Scientist: The target is a GIY-YIG domain-containing protein, or one domain of it: MKGTYTLLIKLPRDREIKIGALGEIMFREGGYAYVGSGLKSLEARIERHLREEKRYHWHIDYFLPESKIKKVIYIESDKRKECVIAYKLDEVFSKIEDFGSSDCKCKSHLFFSKHISKLEEKIVSIFREIGSKPRKW

Our starting design is a 67-residue minibinder: QPLTEAERVRDYLHDELGDDDDLDEVLEEMLRQATDPDVRRVLEAALKDARYAKRKREEARRRNPRQ

Modelled complex:
Amino acid sequence: MKGTYTLLIKLPRDREIKIGALGEIMFREGGYAYVGSGLKSLEARIERHLREEKRYHWHIDYFLPESKIKKVIYIESDKRKECVIAYKLDEVFSKIEDFGSSDCKCKSHLFFSKHISKLEEKIVSIFREIGSKPRKW
Amino acid sequence: QPLTEAERVRDYLHDELGDDDDLDEVLEEMLRQATDPDVRRVLEAALKDARYAKRKREEARRRNPRQ
């Protein structure tokens, strides 16, 4: 299927992580929401993120080994919705500048909250607002 | 609303192009042919990341041989 997804991620302690060509970034302990799309195969993309294999390619690939995916929430969509979702998250949450978005109008696709449940609540609300029923993986 | 050329290139890189070890060579060729400044910016950012990822994968292989 085609669609847009969010990864709800827990970082268990403050950590400096080198994110590919972006360089060293200081990440706070807490919750993170990563927004992405899979228009070729949403299933394959989500399964790739859930694998423990460390194959570096996207910015998120450098972050995930230091952290744990707690939930994956997604919608089925023929269109990329990741910038729409990212724009709405940016209104409420801190962003990691340029993360996963260097060629996009959005400033970031990774967002932070000390309380991961607040990210989840807002993501579910955003998905319903854009007319799509959120699904859990 | 129709996608810009840069947005179409980004989608292609994201969905169709793989993460093979020759990705940097593919991106270099695309960059040689690109004239649109926004397309070039997309390709340059992707090339930086591809080169870094390739070096990182090579370093990981040296530190952790398949033993």
């Amino acid at each position: 299927m085609k669609g847009t997804y969010t990864l709800l991620i827990k970082l268990p302690r403050d950590r400096e992580i080198k994110i590919g060509a972006l360089g060293e970034i200081m990440f706070r302990e807490g919750g993170y929401a990563y927004v992405g799309s899979g228009l070729k195969s949403l299933e394959a993309r989500i399964e790739r993120h859930l694998r423990e294999e460390k194959r570096y390619h996207w910015h998120i690939d450098y972050f995930l080994p230091e952290s744990k995916i707690k939930k994956v929430i997604y919608i089925e969509s023929d269109k990329r919705k990741e910038c729409v979702i990212a724009y709405k998250l940016d209104e409420v949450f801190s962003k990691i500048e340029d993360f996963g978005s260097s060629d996009c109008k959005c400033k970031s696709h990774l967002f932070f909250s000390k309380h991961i449940s607040k990210l989840e609540e807002k993501i579910v609300s955003i998905f319903r607002e854009i007319g799509s029923k959120p699904r859990k993986w | 609303q129709p996608l810009t050329e840069a947005e179409r290139v980004r989608d292609y890189l994201h969905d169709e192009l793989g993460d093979d070890d020759d990705l940097d060579e593919v991106l270099e060729e695309m960059l040689r042919q690109a004239t649109d400044p926004d397309v070039r910016r997309v390709l340059e950012a992707a090339l930086k990341d591809a080169r870094y990822a390739k070096r990182k994968r090579e370093e990981a292989r040296r530190r952790n041989p398949r033993q």

How does it sit?

Colleague: All structures and binding changes here are computed, not measured. The binder's first helix and following loop set D11, D15, D19 and D21 against the target's R80, R45, R48 and R55, while binder R10 pairs with target E82 and D103. On the third helix, D49 hydrogen-bonds to target H59, Y52 rests on target K18, G20 and Y62, and K56 lies against target Y56.

Scientist: Summarise the binding consequence of Y52→L + K56→G.

Colleague: Greatly reduced binding is predicted, with no reliable pose. Losing the ring and the long lysine chain probably weakens packing against target Y62 and Y56, and glycine may loosen the helix. We keep the starting design as the parent sequence.

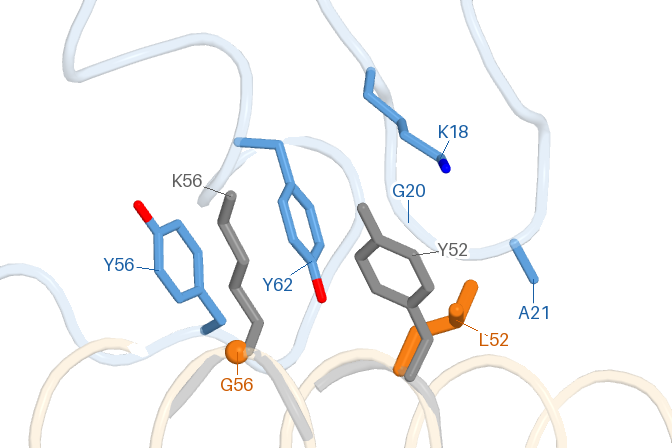
Y52→L + K56→G overlaid on the parent's pose near target G20, Y56 and Y62, with old side chains gray, new ones orange and target residues blue. Only one of the repeated predictions is pictured each time, with dashes for its possible hydrogen bonds; the discussion ignores those that don't recur across predictions.

Scientist: Say we engineer D15→E + D19→E + L23→R. Gain, loss, or no real change?

Colleague: A predicted gain, so this becomes the parent sequence. Longer E15 keeps the salt bridges to target R45 and R80 and now hydrogen-bonds to the backbone of target L39 and K40. E19 retains the bridge to target R48 but loses the one to R55. R23 packs against target H57, which leucine only grazed. No single replacement can claim the credit.

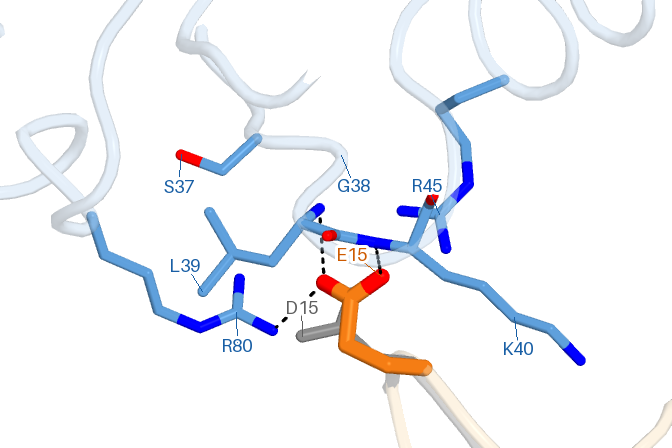
D15→E beside target L39, K40, R45 and R80.

Scientist: Is D11→E + E19→Y harmful or helpful?

Colleague: Very harmful, the predictions suggest. Both positions lose salt bridges, to target R80 and R48 respectively, leaving only packing. Binder D21 also loses target R55. Charge pairing seems to matter along this basic surface.

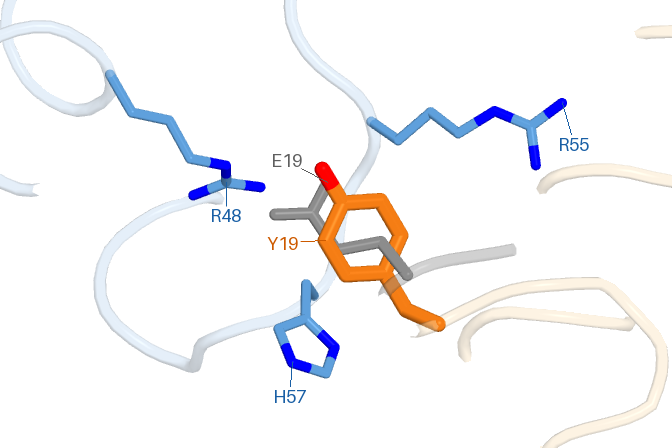
E19→Y near target R48, R55 and H57.

Scientist: What does E15→F + E19→D + V42→Y do to binding?

Colleague: It falls sharply in the prediction, and no dependable pose emerges. Phenylalanine cannot supply E15's side-chain hydrogen bonds or salt bridges, and tyrosine may crowd target D103, where valine sat.

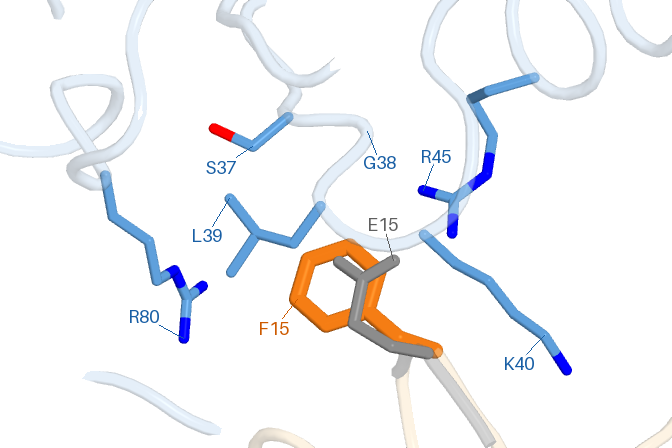
E15→F near target L39, K40, R45 and R80.

Scientist: Suppose we make R10→Q + A45→V. Gain or loss?

Colleague: A predicted loss. Neutral Q10 still touches target D103 but gives up the salt bridges to it and E82. V45 has less contact with target S102 than alanine had, and binder E15 loses its bridge to target R80.

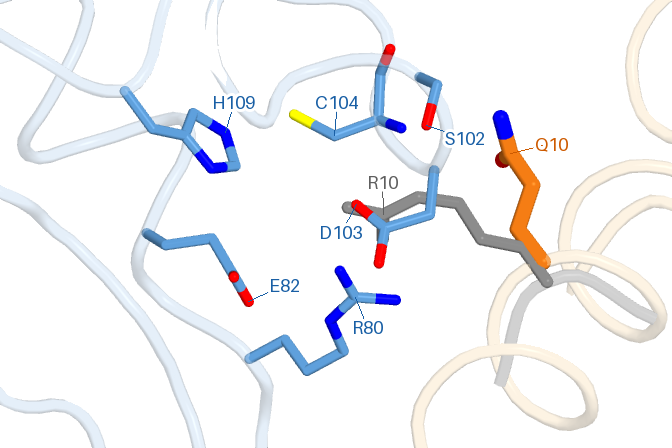
R10→Q near target E82, D103 and C104.

Scientist: Does R10→F + H14→M + E15→D help or harm?

Colleague: It is predicted to harm greatly, leaving the placement uncertain. The step removes R10's charge, replaces the histidine that hydrogen-bonded to target D103, and shortens E15. Any of these could contribute.

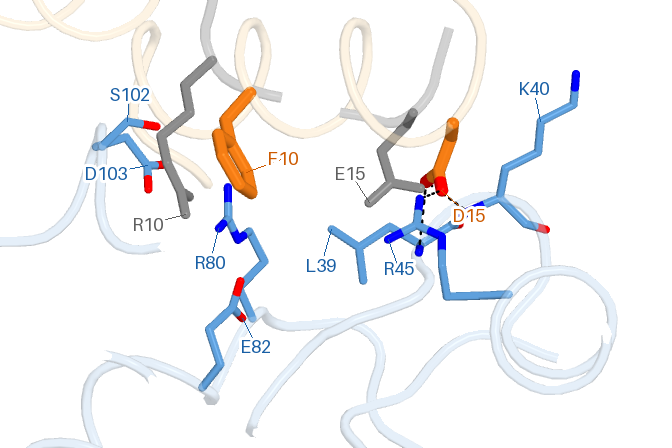
E15→D and R10→F near target R45, R80, E82 and D103.

Scientist: Summarise the effect of G18→D + D20→V + A60→V.

Colleague: Enhanced binding is predicted, and all three carry forward. Where glycine had no steady contact, D18 forms a salt bridge with target R45, hydrogen-bonds to H57 and packs against W58. V60 newly reaches target Y56, while position 20 still only brushes target R55. The added acid and the added packing could both help.

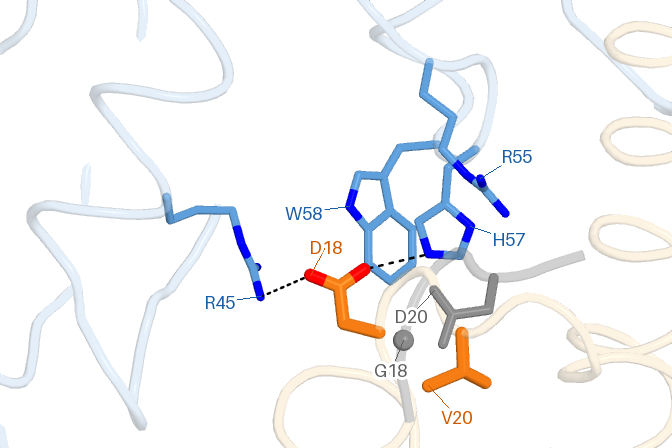
G18→D and D20→V near target R45, R55, H57 and W58.

Scientist: Say we introduce E15→D + V42→I + A53→R. Gain or loss?

Colleague: A large predicted loss, without a trustworthy pose. Aspartate may fall short of the target backbone that E15 reaches, although the starting design docked with D15. Arginine may also be too bulky beside target Y56, H57 and Y62.

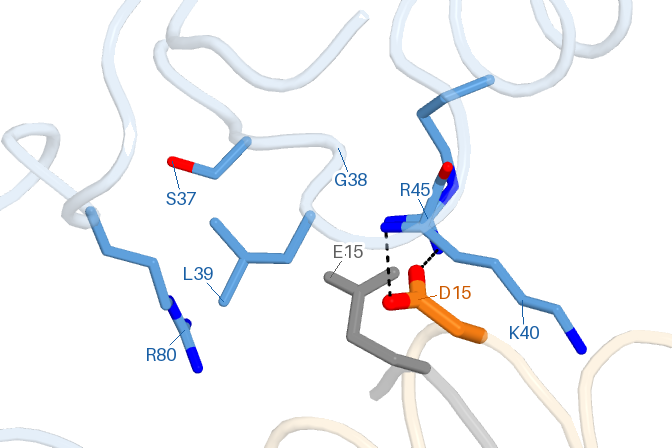
E15→D near target G38, L39, K40 and R45.

Scientist: Is R41→N + D49→Q helpful or harmful?

Colleague: Very harmful, by prediction, and the binder finds no convincing position. R41 had no steady contact, whereas D49 hydrogen-bonded to target H59 and S102. That suggests a short acid suits this spot, though R41 could matter indirectly.

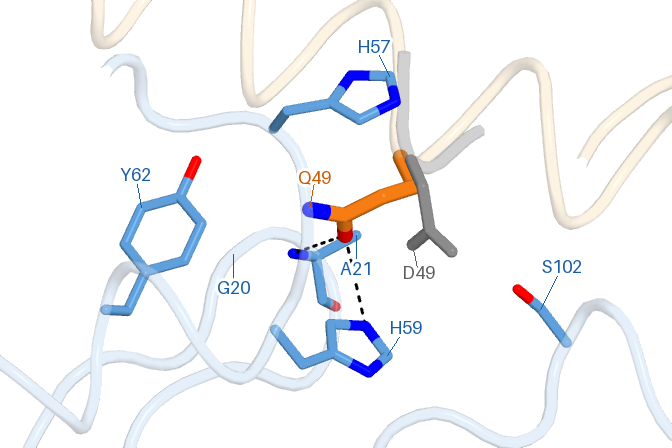
D49→Q near target H59 and S102.

Scientist: How does E15→D + D49→P + K56→M affect binding?

Colleague: Predicted binding drops steeply, with the pose unresolved. Besides the shortened E15, proline removes D49's hydrogen-bonding group and may kink the third helix. Methionine's fit against target Y56 and Y62 cannot be judged here.

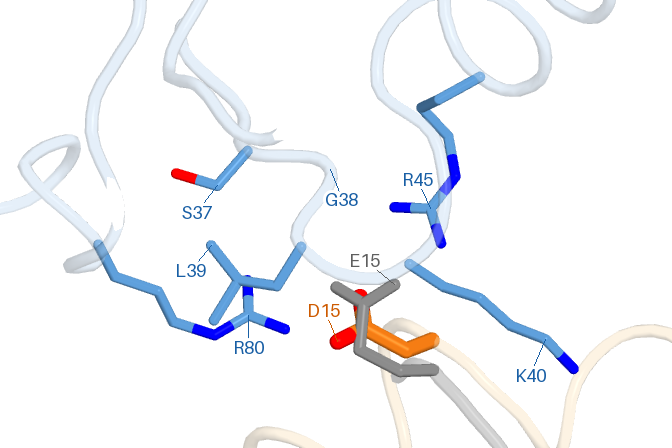
E15→D overlaid on the parent's pose near target L39, K40 and R45.

Scientist: And E15→D + R23→A + D49→P, gain or loss?

Colleague: A heavy predicted loss, again with no reliable pose. Alanine strips away the chain that lay against target H57, but the two replacements shared with the previous step might be enough to explain it.

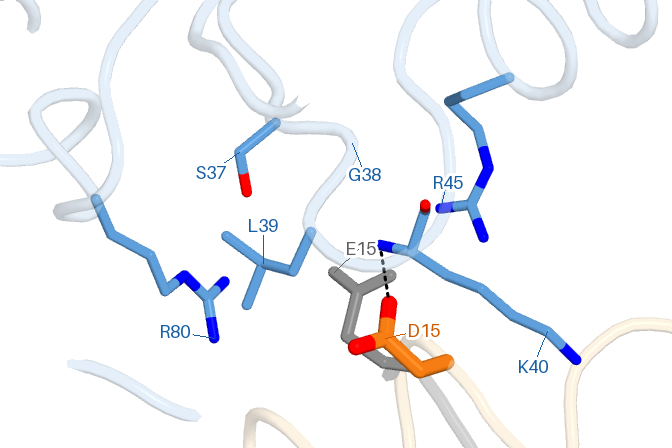
E15→D beside target K40, R45 and R80.

Scientist: Would D18→Y + E19→D harm or help?

Colleague: Harm, the predictions indicate. Y18 packs against target R48, H57 and W58 but forfeits the R45 salt bridge and H57 hydrogen bond. D19 keeps its bridge to target R48 and adds one to R55, which points to position 18 as the likelier cause.

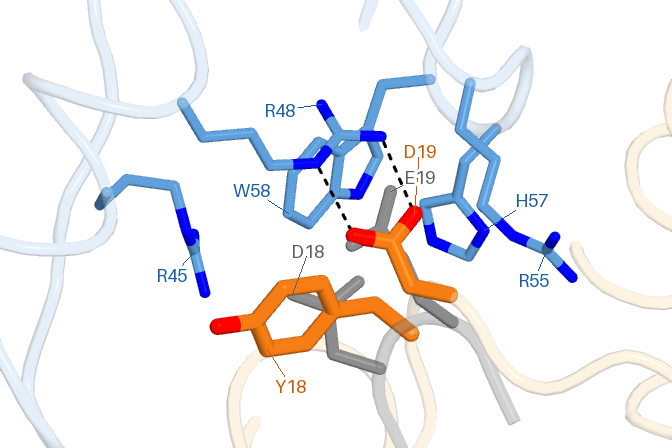
D18→Y + E19→D near target R45, R48, R55 and H57.

Scientist: Summarise what follows from Y52→T + R57→I.

Colleague: Much weaker binding is expected, with no settled pose. Threonine probably covers less of target G20 and A21 than the ring did. Isoleucine ends R57's like-charge encounter with target R55, but lacks a side-chain donor for the hydrogen bond to target Y56's backbone.

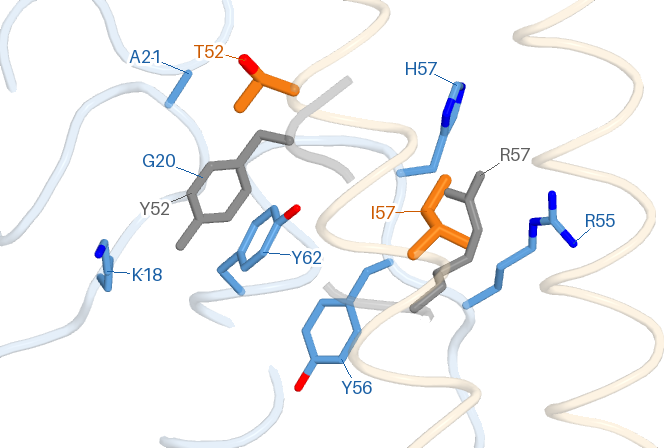
Y52→T + R57→I overlaid on the parent's pose near target G20, R55, Y56 and Y62.

Scientist: Say we build R10→K + D18→E + Y52→E. Gain or loss?

Colleague: A large modelled loss, and the docking is uncertain. The first two replacements preserve charge but alter reach toward target D103 and R45. The third puts an acid where a ring packed, plausibly a poor match.

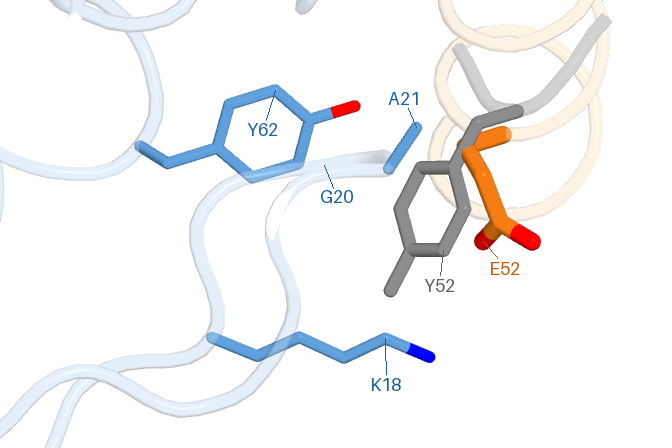
Y52→E near target K18, G20, A21 and Y62.

Scientist: Is E15→I + Y52→N + R57→S harmful or helpful?

Colleague: Strongly harmful in the prediction, with no credible pose. Isoleucine cannot pair with target R45 and R80, while the smaller N52 and S57 probably give up third-helix packing. Both helices are disturbed at once.

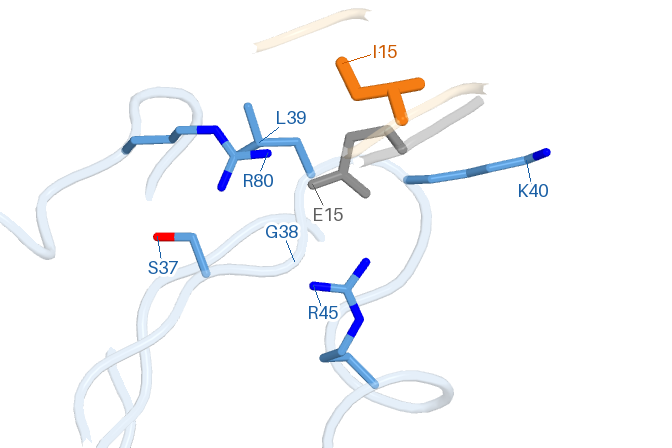
E15→I overlaid on the parent's pose near target L39, R45 and R80.

Scientist: What is the binding consequence of A46→G + Y52→H?

Colleague: Enhanced binding is predicted, giving a new parent sequence. H52 keeps a flat ring on target G20 and A21, though it leaves K18 and Y62. Position 46 has no steady contact before or after. Elsewhere, binder L13 meets target W58, and D18 gains a bridge to target R48 and trades packing on W58 for a hydrogen bond. With some other packing lost, the contacts don't fully explain the gain.

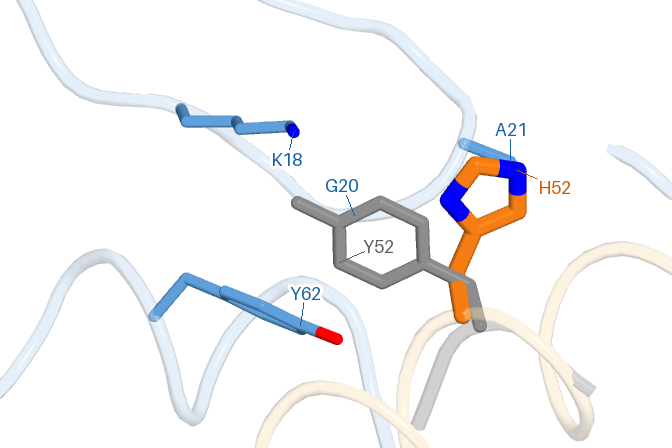
Y52→H near target K18, G20, A21 and Y62.

Scientist: Suppose we try E15→K + E19→K + K56→R. Gain or loss?

Colleague: A severe predicted loss, with no dependable placement. E15 paired with target R45 and R80, and E19 with target R48 and now R51. Lysines there would likely be repelled, obscuring any effect of K56→R.

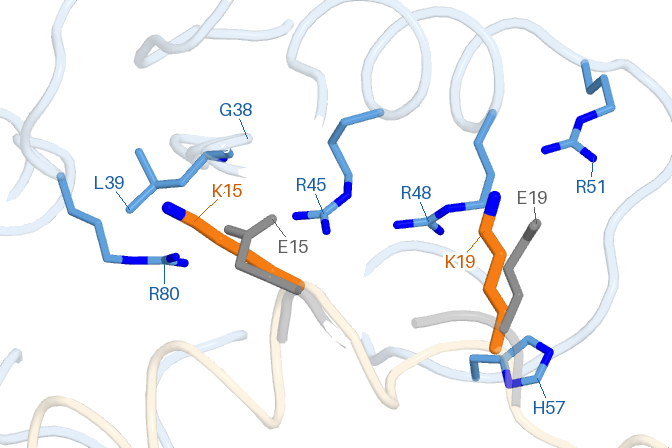
E15→K and E19→K overlaid on the parent's pose near target R45, R48, R51 and R80.

Scientist: Does R10→A + E15→F + D18→S harm or help?

Colleague: It is expected to harm badly, and no firm pose appears. Each replacement removes a salt-bridging charge: R10 faced the target's acids, while E15 and D18 faced its arginines.

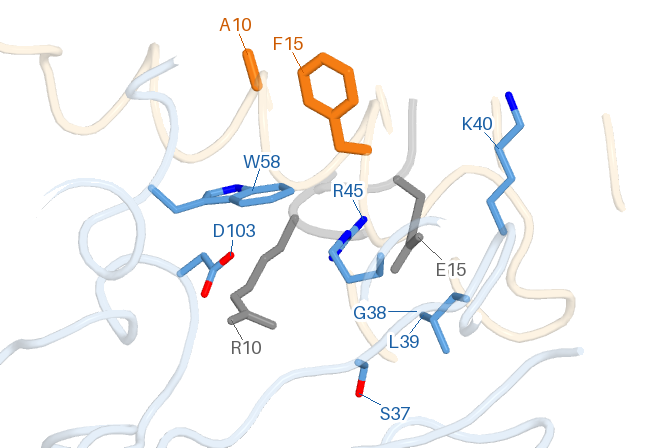
E15→F and R10→A near target K40, R45 and D103.

Scientist: Summarise the outcome of R10→K + E19→H.

Colleague: Greatly reduced binding is predicted. K10 stays positive yet loses the bridges to target E82 and D103, suggesting that arginine's reach and broad tip matter. H19 loses the bridges to target R48 and R51, making just a backbone hydrogen bond to R55. Binder L13 and R23 also lose their packing on target W58.

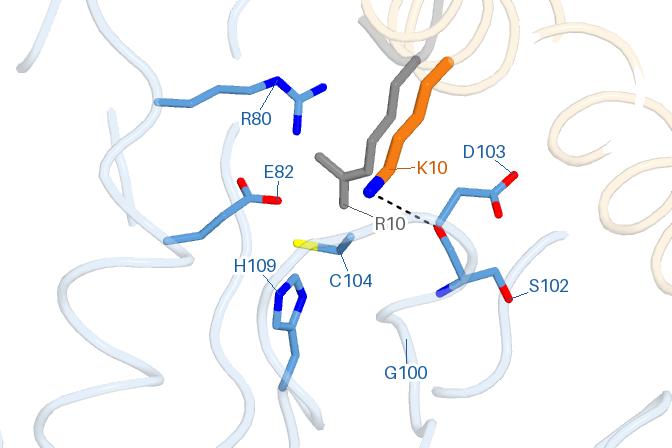
R10→K near target E82, D103 and C104.

Scientist: Which design comes out best overall?

Colleague: The one carrying D15→E + G18→D + D19→E + D20→V + L23→R + A46→G + Y52→H + A60→V. It is predicted to bind far better than the start, with a confidently modelled interface: QPLTEAERVRDYLHEELDEVDDRDEVLEEMLRQATDPDVRRVLEAGLKDARHAKRKREEVRRRNPRQ

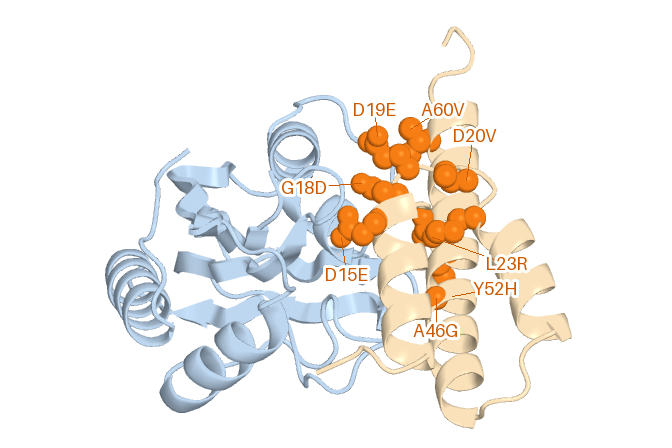
The final complex, with the target pale blue, the binder pale orange and side chains differing from the start as orange spheres.

Scientist: So what does this target want from a binder?

Colleague: The predictions favor acids facing its arginines: binder D11 at R80, D18 at R45 and R48, E19 at R48 and R51, and D21 at R55. At binder position 15 they favor glutamate, long enough to reach the backbone of target L39 and K40 while pairing with R45 and R80. Position 10 seems to need arginine for target E82 and D103, while binder L13, H14 and R23 gather around target W58.

On the third helix, they favor D49 for target H59, a flat ring such as H52 over target G20 and A21, and K56, R57 and V60 against target Y56. Since every step combines replacements, these preferences are inferences. The predictions argue against neutralising or reversing the interface acids, shortening E15, substituting lysine for R10, putting proline at 49, or removing the ring at 52.